# Tuning an antibody Fv against a Nevevirus VRR-NUC domain protein

The target is the VRR-NUC domain-containing protein from Nevevirus: MNEAKFQNTVLKPRIKDTFPGCIVMKNDPNIIQGIPDLTVLYQDKYALLEVKKSRTAPHQPNQDYYIEEVQNMGGYARFVYPENIEEVLADMNLWFNK

The starting Fv, numbered sequentially along each chain: VH: QVQLTESGPGLVAPSQSLSITCTVSGFSPTFNMDHWVRQPPGKGLEWLVVISSSDLTGYNSALKSRLSISKDNSKSQVFLKMNSLQTDDTAMYYCARGATMAYWGQGTTLTVSS VL: DIELTQSPATLSVTPGDSVSLSCRASQSVGGQAHWYQQKSHESPRLLIKYVSERESGIPSRFSGSGSGTDFTLSINSVETEDFGMYFCQQYTKQTVTFGGGTKLEIK

Backbone model:
């Protein structure tokens, strides 16, 4: 399954089911190169998600940077792919309800 | 294959603290969630606490003041501590791994008795 | 917290019967309902995740359905190895809840 198909047919529907009423925004990589693909707004918090087609898919250098930078700010940012989607969404439950 | 093994003291006096360890072996996904669940004799399952690989936690609200969870990733171990034990804390204590608890240990029995 | 109410508490059947176990949530859990089997003297075993997704290795006679607050585990043609306890579970916030269980026993 390619990354776009995973994002649109699996990930986004699961996010909306898990966090009813959330806002999912597609971030524009042409404005900030390497920005995580998605911002999820829910309650009083956000989560940034970099979508990959698999666990072994290569990371671009700026992707690691932004994931780490948001985490250093005390925010939530993760890589998400088919193999970890269940764990990431369950982890986001803890995050958003912190 | 992921295997979980609980180890604990077996018998503890009332008012004491419980410390039990879950040791995880086999393939370990990069992202893990680890739960503690207990089951009193002849009764149902009661979820206690979870810790994620992000070190985020969730607690059973009725027991939160008595529970803590921690982990040592270098030893693949998850620790449960429970304070102020009473006789109704007597149960089988399980660790379980995964957002959907796909992997369970065999459990360790705790008896709280004087 | 979200409460899960399972019914019936006990279900007595003969092997070959088909049965349905009910789980009702006190508020919507969306698609975040899961089912576990526990046989005597064993650890719980994941059967169904996300309402209807059968875990690897689970026989096809087990199926799940429902949405929102009402969920059903169905066992088509019960086998002798299926007798035991069945629990539903939800995880939609930072806490997990189990239902009280349904005991499936031989008639």
């Amino acid at each position: 399954m390619n990354e776009a198909k995973f994002q649109n047919t699996v990930l986004k529907p699961r996010i909306k089911d898990t966090f009813p009423g959330c806002i999912v925004m597609k971030n524009d990589p042409n404005i900030i190169q390497g920005i995580p693909d998605l911002t999820v707004l829910y309650q009083d918090k956000y989560a940034l998600l970099e979508v990959k087609k698999s666990r072994t898919a290569p990371h671009q250098p700026n992707q690691d940077y932004y994931i780490e930078e948001v985490q250093n700010m005390g925010g939530y940012a993760r890589f998400v792919y088919p193999e970890n989607i269940e764990e990431v969404l369950a982890d986001m439950n803890l995050w958003f309800n912190k | 294959q992921v295997q979980l093994t609980e180890s604990g003291p077996g018998l503890v006096a009332p008012s004491q603290s419980l410390s039990i360890t879950c040791t995880v072996s086999g393939f370990s996904p990069t992202f893990n969630m680890d739960h503690w669940v207990r089951q009193p004799p002849g009764k149902g399952l009661e979820w206690l606490v979870v810790i994620s690989s992000s070190d985020l936690t969730g607690y059973n609200s009725a027991l939160k003041s008595r529970l803590s969870i921690s982990k040592d990733n270098s030893k693949s171990q998850v620790f449960l501590k429970m304070n102020s034990l009473q006789t109704d804390d007597t149960a089988m204590y399980y660790c379980a791994r995964g957002a959907t608890m796909a992997y369970w240990g065999q459990g360790t029995t705790l008896t709280v008795s004087s | 917290d979200i409460e899960l109410t399972q019914s019936p508490a006990t279900l007595s059947v003969t092997p070959g019967d088909s049965v349905s176990l009910s789980c009702r949530a006190s508020q919507s859990v969306g698609g975040q309902a899961h089912w576990y089997q526990q046989k005597s003297h064993e650890s719980p075993r994941l059967l169904i995740k996300y309402v209807s997704e059968r875990e690897s290795g689970i026989p096809s006679r087990f199926s799940g359905s429902g949405s929102g607050t009402d969920f059903t585990l169905s066992i088509n043609s019960v086998e002798t190895e299926d007798f035991g306890m069945y629990f539903c579970q939800q995880y939609t916030k930072q806490t997990v809840t189990f239902g009280g269980g349904t005991k499936l026993e031989i008639k």

All structures and binding outcomes here are computed predictions, and none has been measured in an experiment.

## CDR-L1 and the loops around target Leu94

The first step is VL Gly30Ser, at a CDR-L1 glycine with no consistent target contact. Predicted affinity stays about level. The serine only grazes target Asp17, and VL Lys93 gains a backbone hydrogen bond to target Asn93, apparently too little to matter. The starting Fv remains the best design so far.

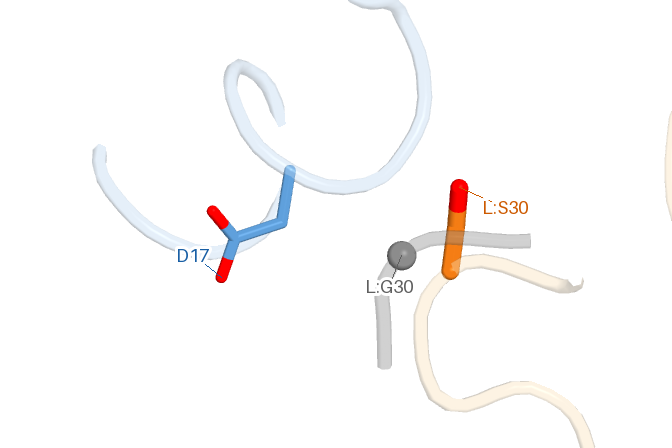
VL Gly30Ser beside target Asp17, with the old residue in gray, the new one in orange and the target in blue. Dashes in these pictures mark polar contacts in a single prediction; the description keeps to bonds found in a majority of the models.

The next step combines VH Phe31His, VH Leu56Ile, VH Gly98His and VL Tyr91Ile. Beforehand, VH Phe31 rests against target Glu87 and Val88, VH Leu56 covers target Leu94, Trp95 and Lys98, and VH Gly98 brushes target Glu87. VL Tyr91 lies on target Ala90 and Asn93 and hydrogen-bonds to the Ala90 backbone. The predicted effect is strongly negative. VH His98 gains a hydrogen bond to target Glu86, but VH His31 and VL Ile91 hardly reach the target, and VH Ile56 loses target Lys98. Lost packing probably outweighs the new bond, though no single change can be blamed.

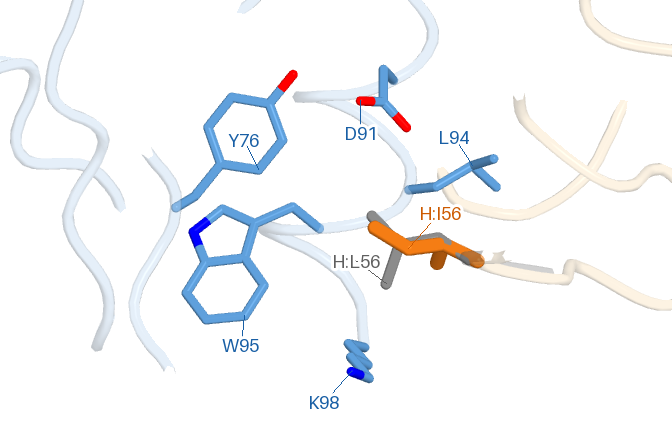
VH Leu56Ile among target Tyr76, Asp91, Leu94, Trp95 and Lys98.

Again from the start, VH Leu56Ile is joined by VH Gly98Val, VH Thr100Gln and VL Tyr91Asp. The newly varied position, VH Thr100 in CDR-H3, only skims target Glu86. This design comes out far behind in the prediction. VH Ile56 contacts target Tyr76, Leu94 and Trp95, VH Val98 meets target Glu87, and VH Gln100 stays marginal. VL Asp91 makes a backbone hydrogen bond to target Asn93 but leaves target Ala90. An extra carboxylate near an acidic helix may be costly, as may the branching of isoleucine, but this step cannot separate them.

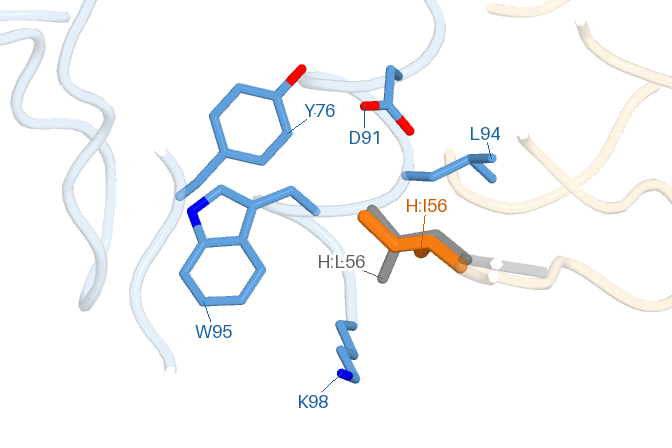
VH Leu56Ile in this combination, with target Tyr76, Leu94, Trp95 and Lys98.

## CDR-H1 and CDR-H2 along the acidic helix

VH Met33Leu changes a CDR-H1 residue that lies across target Ala90 and Leu94 and makes a backbone hydrogen bond to target Glu87. The modelled interaction is about as strong as before, and the change is not kept. Leucine sits against target Glu87 and Ala90, without the hydrogen bond or the reach to Leu94. Another hydrophobic side chain seems an adequate substitute.

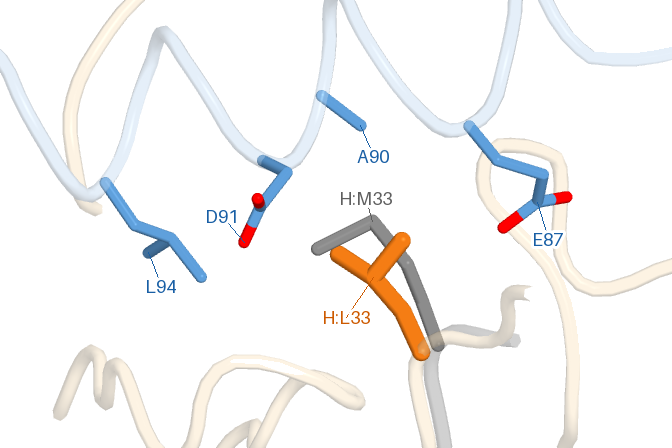
VH Met33Leu facing target Glu87, Ala90, Asp91 and Leu94.

VH Phe31Val, VH Ser52Gln, VL Gly31Asn and VL Thr92Ser come together next. VH Phe31 leans on target Glu87 and Val88, and VH Ser52 in CDR-H2 hydrogen-bonds to target Asp91. VL Gly31 and VL Thr92 lightly touch target Asp17 and Asn93, respectively. Predicted affinity falls sharply. The Fv cannot be placed reliably, so there are no new contacts to read. Disturbing the serine's bond is one plausible cause among several.

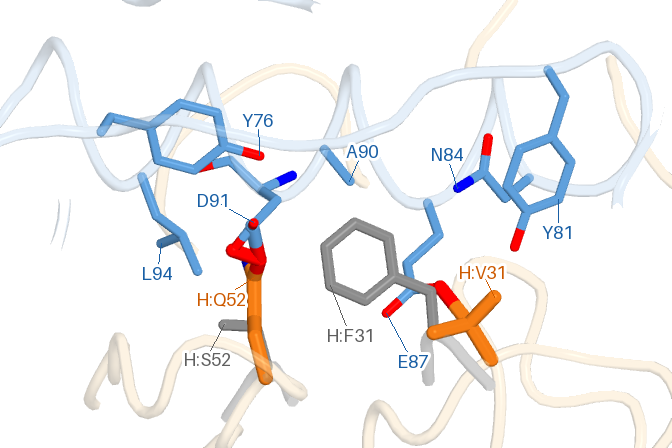
VH Phe31Val and VH Ser52Gln, with target residues including Tyr81, Glu87 and Asp91.

Another step makes VH Thr30Asp, VH Asn32Tyr, VH Met33Pro and VL Gly31Ser. VH Met33 has the helix contacts described above, while the others make glancing ones: VH Thr30 with target Arg55 and Tyr81, VH Asn32 with target Glu87, and VL Gly31 with target Asp17. The predicted effect is negative. VL Ser31 hydrogen-bonds to target Asp17, but VH Asp30 finds no stable partner and VH Tyr32 scarcely meets target Glu87. VH Pro33 retains only packing against that glutamate. Proline has no backbone NH to donate, which could explain the missing hydrogen bond, although its effect is not isolated.

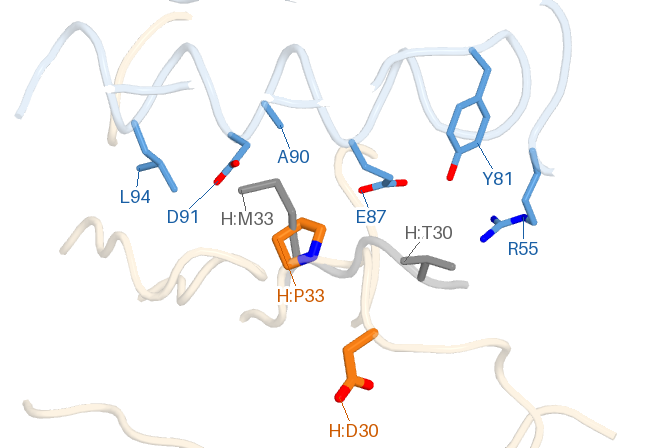
VH Met33Pro and VH Thr30Asp, with target Arg55, Tyr81, Glu87, Ala90 and Leu94.

Still working from the starting Fv, the next changes are VH Ser52Met, VH Ser54Lys, VL Tyr91Phe and VL Gln94Leu. Both serines hydrogen-bond to target Asp91, and VH Ser54 also to target Arg78. VL Tyr91 and VL Gln94 bond to the backbones of target Ala90 and Asn97, respectively. The modelled interaction gets much weaker, and no trustworthy binding geometry emerges. Each change replaces a hydrogen-bonding side chain, so the combined loss is a reasonable suspect.

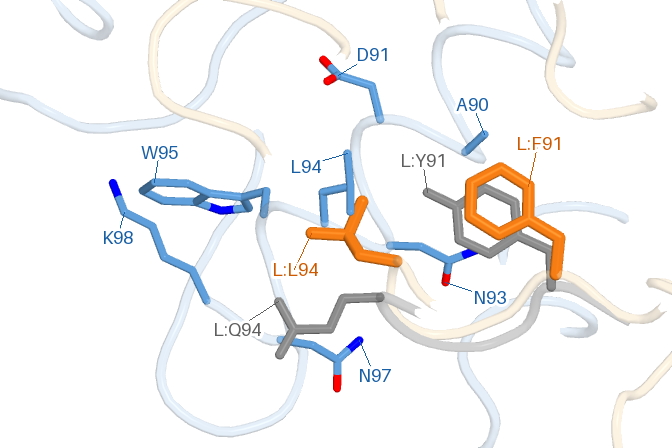
VL Gln94Leu and VL Tyr91Phe laid onto the earlier pose, near target Ala90, Asn93, Leu94 and Asn97.

VH Ser52Tyr alone replaces a small hydroxyl partner of target Asp91. Predicted affinity drops steeply. The complex has no dependable arrangement, so contacts cannot explain the result. Tyrosine carries its hydroxyl at the end of a rigid ring, which probably cannot fit where serine does.

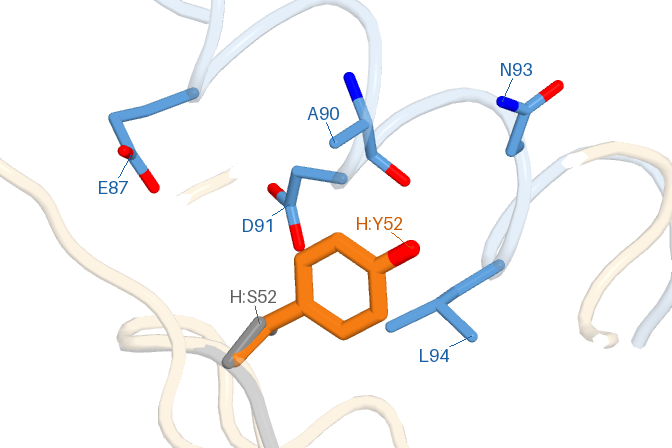
VH Ser52Tyr overlaid on the earlier pose, with target Glu87, Ala90, Asp91 and Leu94.

VH Leu56Thr changes the CDR-H2 leucine that covers target Leu94, Trp95 and Lys98. The variant finishes far behind in the prediction. Threonine holds only target Leu94, and VL Tyr91 also loses its hold on target Ala90. The shorter, more polar side chain probably covers this hydrophobic patch poorly. That makes the earlier VH Leu56Ile more suspect, since isoleucine also branches close to the backbone.

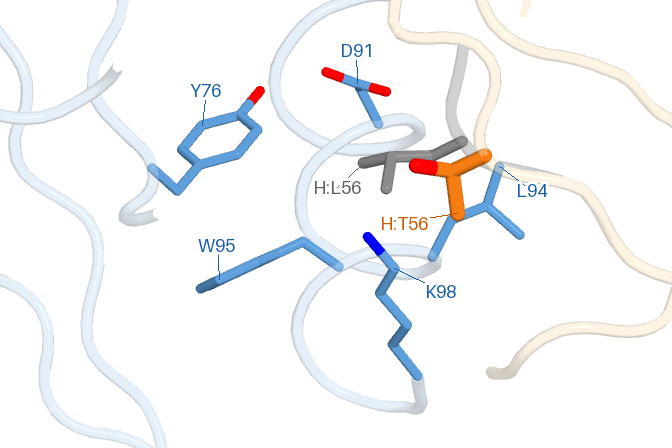
VH Leu56Thr next to target Tyr76, Leu94, Trp95 and Lys98.

VH Ser52Lys returns to the serine that bonds to target Asp91. The predicted effect is roughly neutral, and serine is retained. The Fv binds in a different pose, however, with the lysine lying against target Glu69 and forming a salt bridge to it. The level result therefore seems to reflect an alternative arrangement and is no evidence that a long side chain fits the original site.

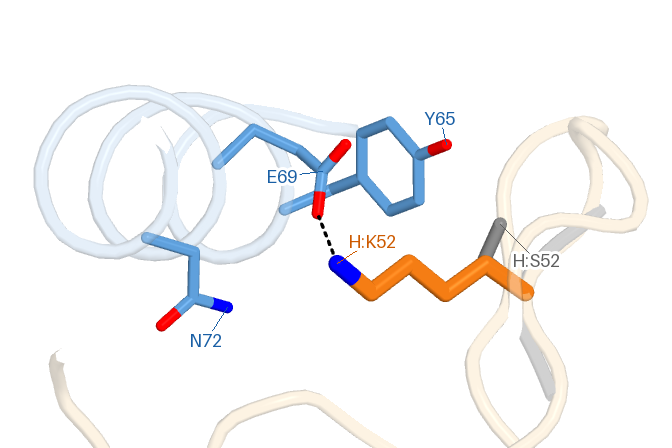
VH Ser52Lys with the old binder laid onto the new pose, near target Tyr65, Glu69 and Asn72.

## CDR-L2, CDR-H3 and CDR-L3

VL Tyr50Glu replaces a CDR-L2 ring that rests on target Glu86. Predicted affinity hardly moves, so the change is left out. The glutamate forms a salt bridge with target Arg14 but sits against the like-charged target Glu86, which loses its own salt bridge to VL Lys49. The gain and the losses plausibly cancel.

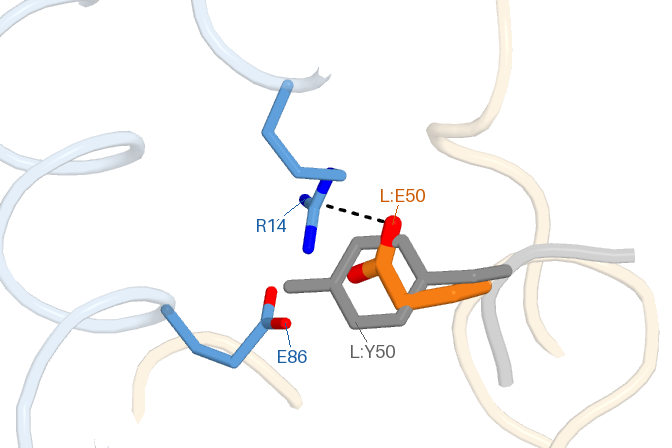
VL Tyr50Glu with target Arg14 and Glu86.

The following step combines VH Val50Tyr, VH Leu56Val, VH Ala99Asn and VH Thr100Asp. VH Val50 and VH Leu56 both contact target Leu94. VH Ala99 nestles against target Glu86 and Glu87, with a backbone hydrogen bond to the latter, and VH Thr100 grazes target Glu86. The predicted effect is heavily negative, with no reliable placement of the Fv. Crowding, a shortened hydrophobic side chain and added negative charge near the glutamates are all possible causes.

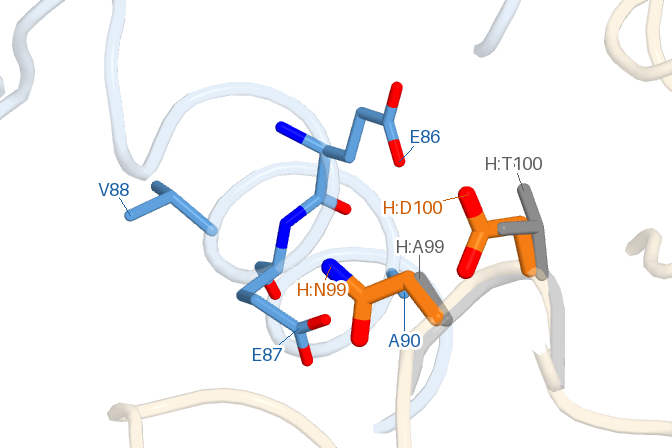
VH Ala99Asn and VH Thr100Asp superimposed on the earlier pose, beside target Glu86, Glu87, Val88 and Ala90.

VL Tyr91Arg changes the CDR-L3 tyrosine that lies on target Ala90 and Asn93 and bonds to the Ala90 backbone. It comes out about even in the prediction and is not adopted. Arginine only brushes those residues, while VL Thr92 and VL Lys93 gain backbone hydrogen bonds to target Asn93, perhaps in compensation. Losing this tyrosine therefore need not explain the earlier large drops.

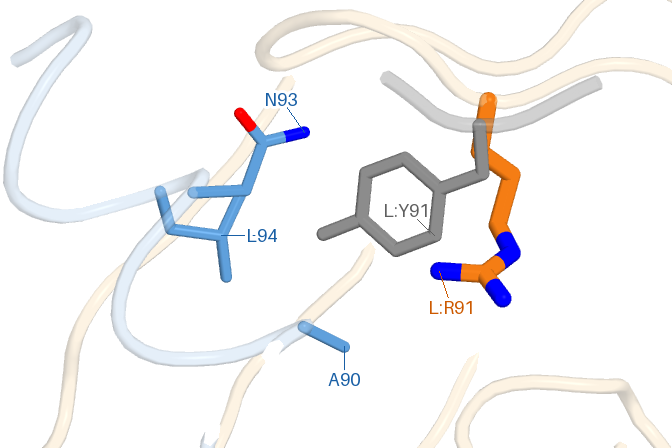
VL Tyr91Arg beside target Ala90, Asn93 and Leu94.

## CDR-H1 near target Glu87 and Arg55

VH Asn32Tyr, previously part of a combination, now stands alone. The asparagine makes only slight contact with target Glu87. Predicted affinity rises, and this becomes the best design so far. The tyrosine packs against that glutamate, and neighbouring VH Phe31 leaves target Val88 and picks up target Tyr81 and Glu83. Better packing of the loop probably outweighs the losses elsewhere, including the VL Tyr91 hydrogen bond. Its earlier companions evidently masked a useful change.

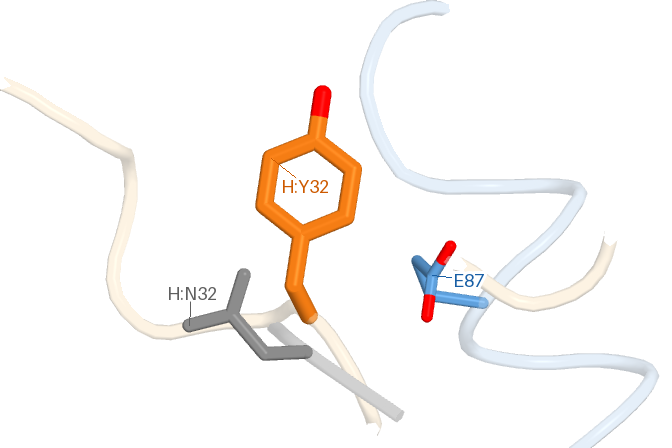
VH Asn32Tyr with target Glu87.

On that background, VH Pro29His changes a residue with no lasting target contact. The modelled interaction is essentially unchanged, so the best design so far keeps proline. Histidine reaches target Arg55, but this packing alone seems to add little.

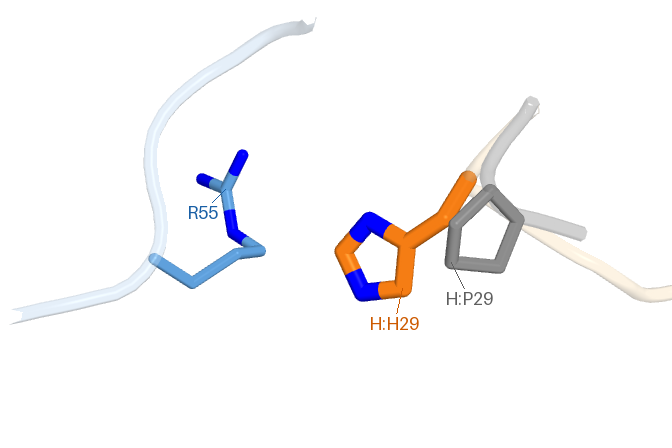
VH Pro29His with target Arg55.

Also on the VH Asn32Tyr background, VH Pro29His is combined with VH Phe31Asp, VH Ser54Thr and VL Gly30Ser. Here VH Phe31 contacts target Arg55, Tyr81, Glu83, Asn84 and Glu87, VH Ser54 bonds to target Asp91, and the proline and glycine have no regular partners. The modelled interaction gets stronger, and all four changes are kept.

VH Asp31 forms salt bridges with target Arg55 and Arg78 and a hydrogen bond to target Asn84. VH His29 both packs against and hydrogen-bonds to target Arg55. VH Thr54 keeps the bond to target Asp91 while adding packing, and VL Tyr91 regains its bond to target Ala90. Charge pairing with the arginines is an attractive explanation, since VH Pro29His and VL Gly30Ser were each neutral alone. Still, the threonine or cooperation among the changes could contribute.

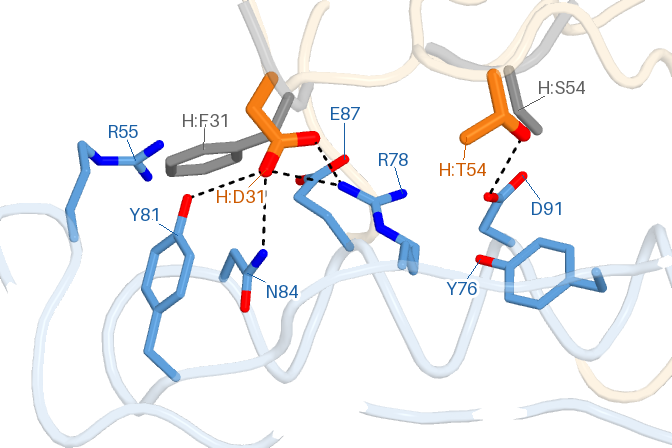
VH Phe31Asp and VH Ser54Thr, with target residues including Arg55, Arg78, Asn84 and Asp91.

## The interface as a whole

The best design overall comes out ahead of the start in the prediction and has a confidently modelled interface. It carries Pro29His, Phe31Asp, Asn32Tyr and Ser54Thr in VH, plus Gly30Ser in VL.

Its sequence: VH: QVQLTESGPGLVAPSQSLSITCTVSGFSHTDYMDHWVRQPPGKGLEWLVVISSTDLTGYNSALKSRLSISKDNSKSQVFLKMNSLQTDDTAMYYCARGATMAYWGQGTTLTVSS VL: DIELTQSPATLSVTPGDSVSLSCRASQSVSGQAHWYQQKSHESPRLLIKYVSERESGIPSRFSGSGSGTDFTLSINSVETEDFGMYFCQQYTKQTVTFGGGTKLEIK

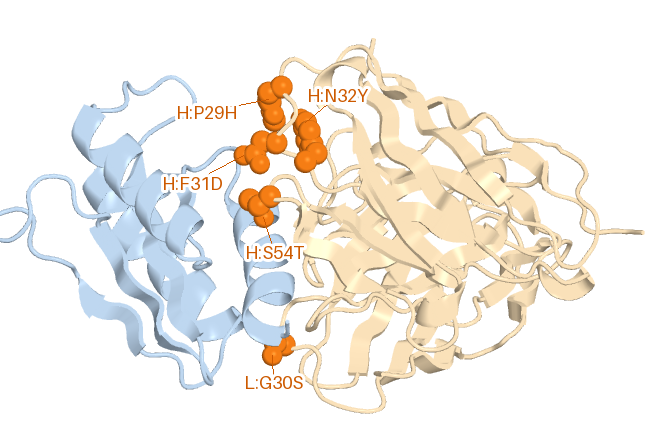
The whole final complex, with the target pale blue, the binder pale orange and side chains that differ from the start as orange spheres.

The predictions favor a binder that follows the target helix from Glu86 to Asn97. Target Leu94 and Trp95 want hydrophobic cover, with leucine at VH 56 the best-supported choice and VH Val50 alongside. Target Asp91 suits small hydroxyl side chains, serine at VH 52 and serine or threonine at VH 54. Target Glu87 takes backbone hydrogen bonds from VH Met33 and VH Ala99, and packing from a tyrosine at VH 32. Beside the helix, target Arg55 and Arg78 are met by VH Asp31, with VH His29 also on Arg55, an arrangement favored as part of a combination.

The clearest things to avoid are a short polar residue at VH 56 and bulk at VH 52, which either unsettles or moves the modelled pose. Proline at VH 33 and wholesale removal of hydrogen-bonding side chains also look unfavorable, on evidence from combined changes only. VL 30, VL 50 and VL 91 each tolerate a substitution, but a new contact there brings no predicted gain by itself.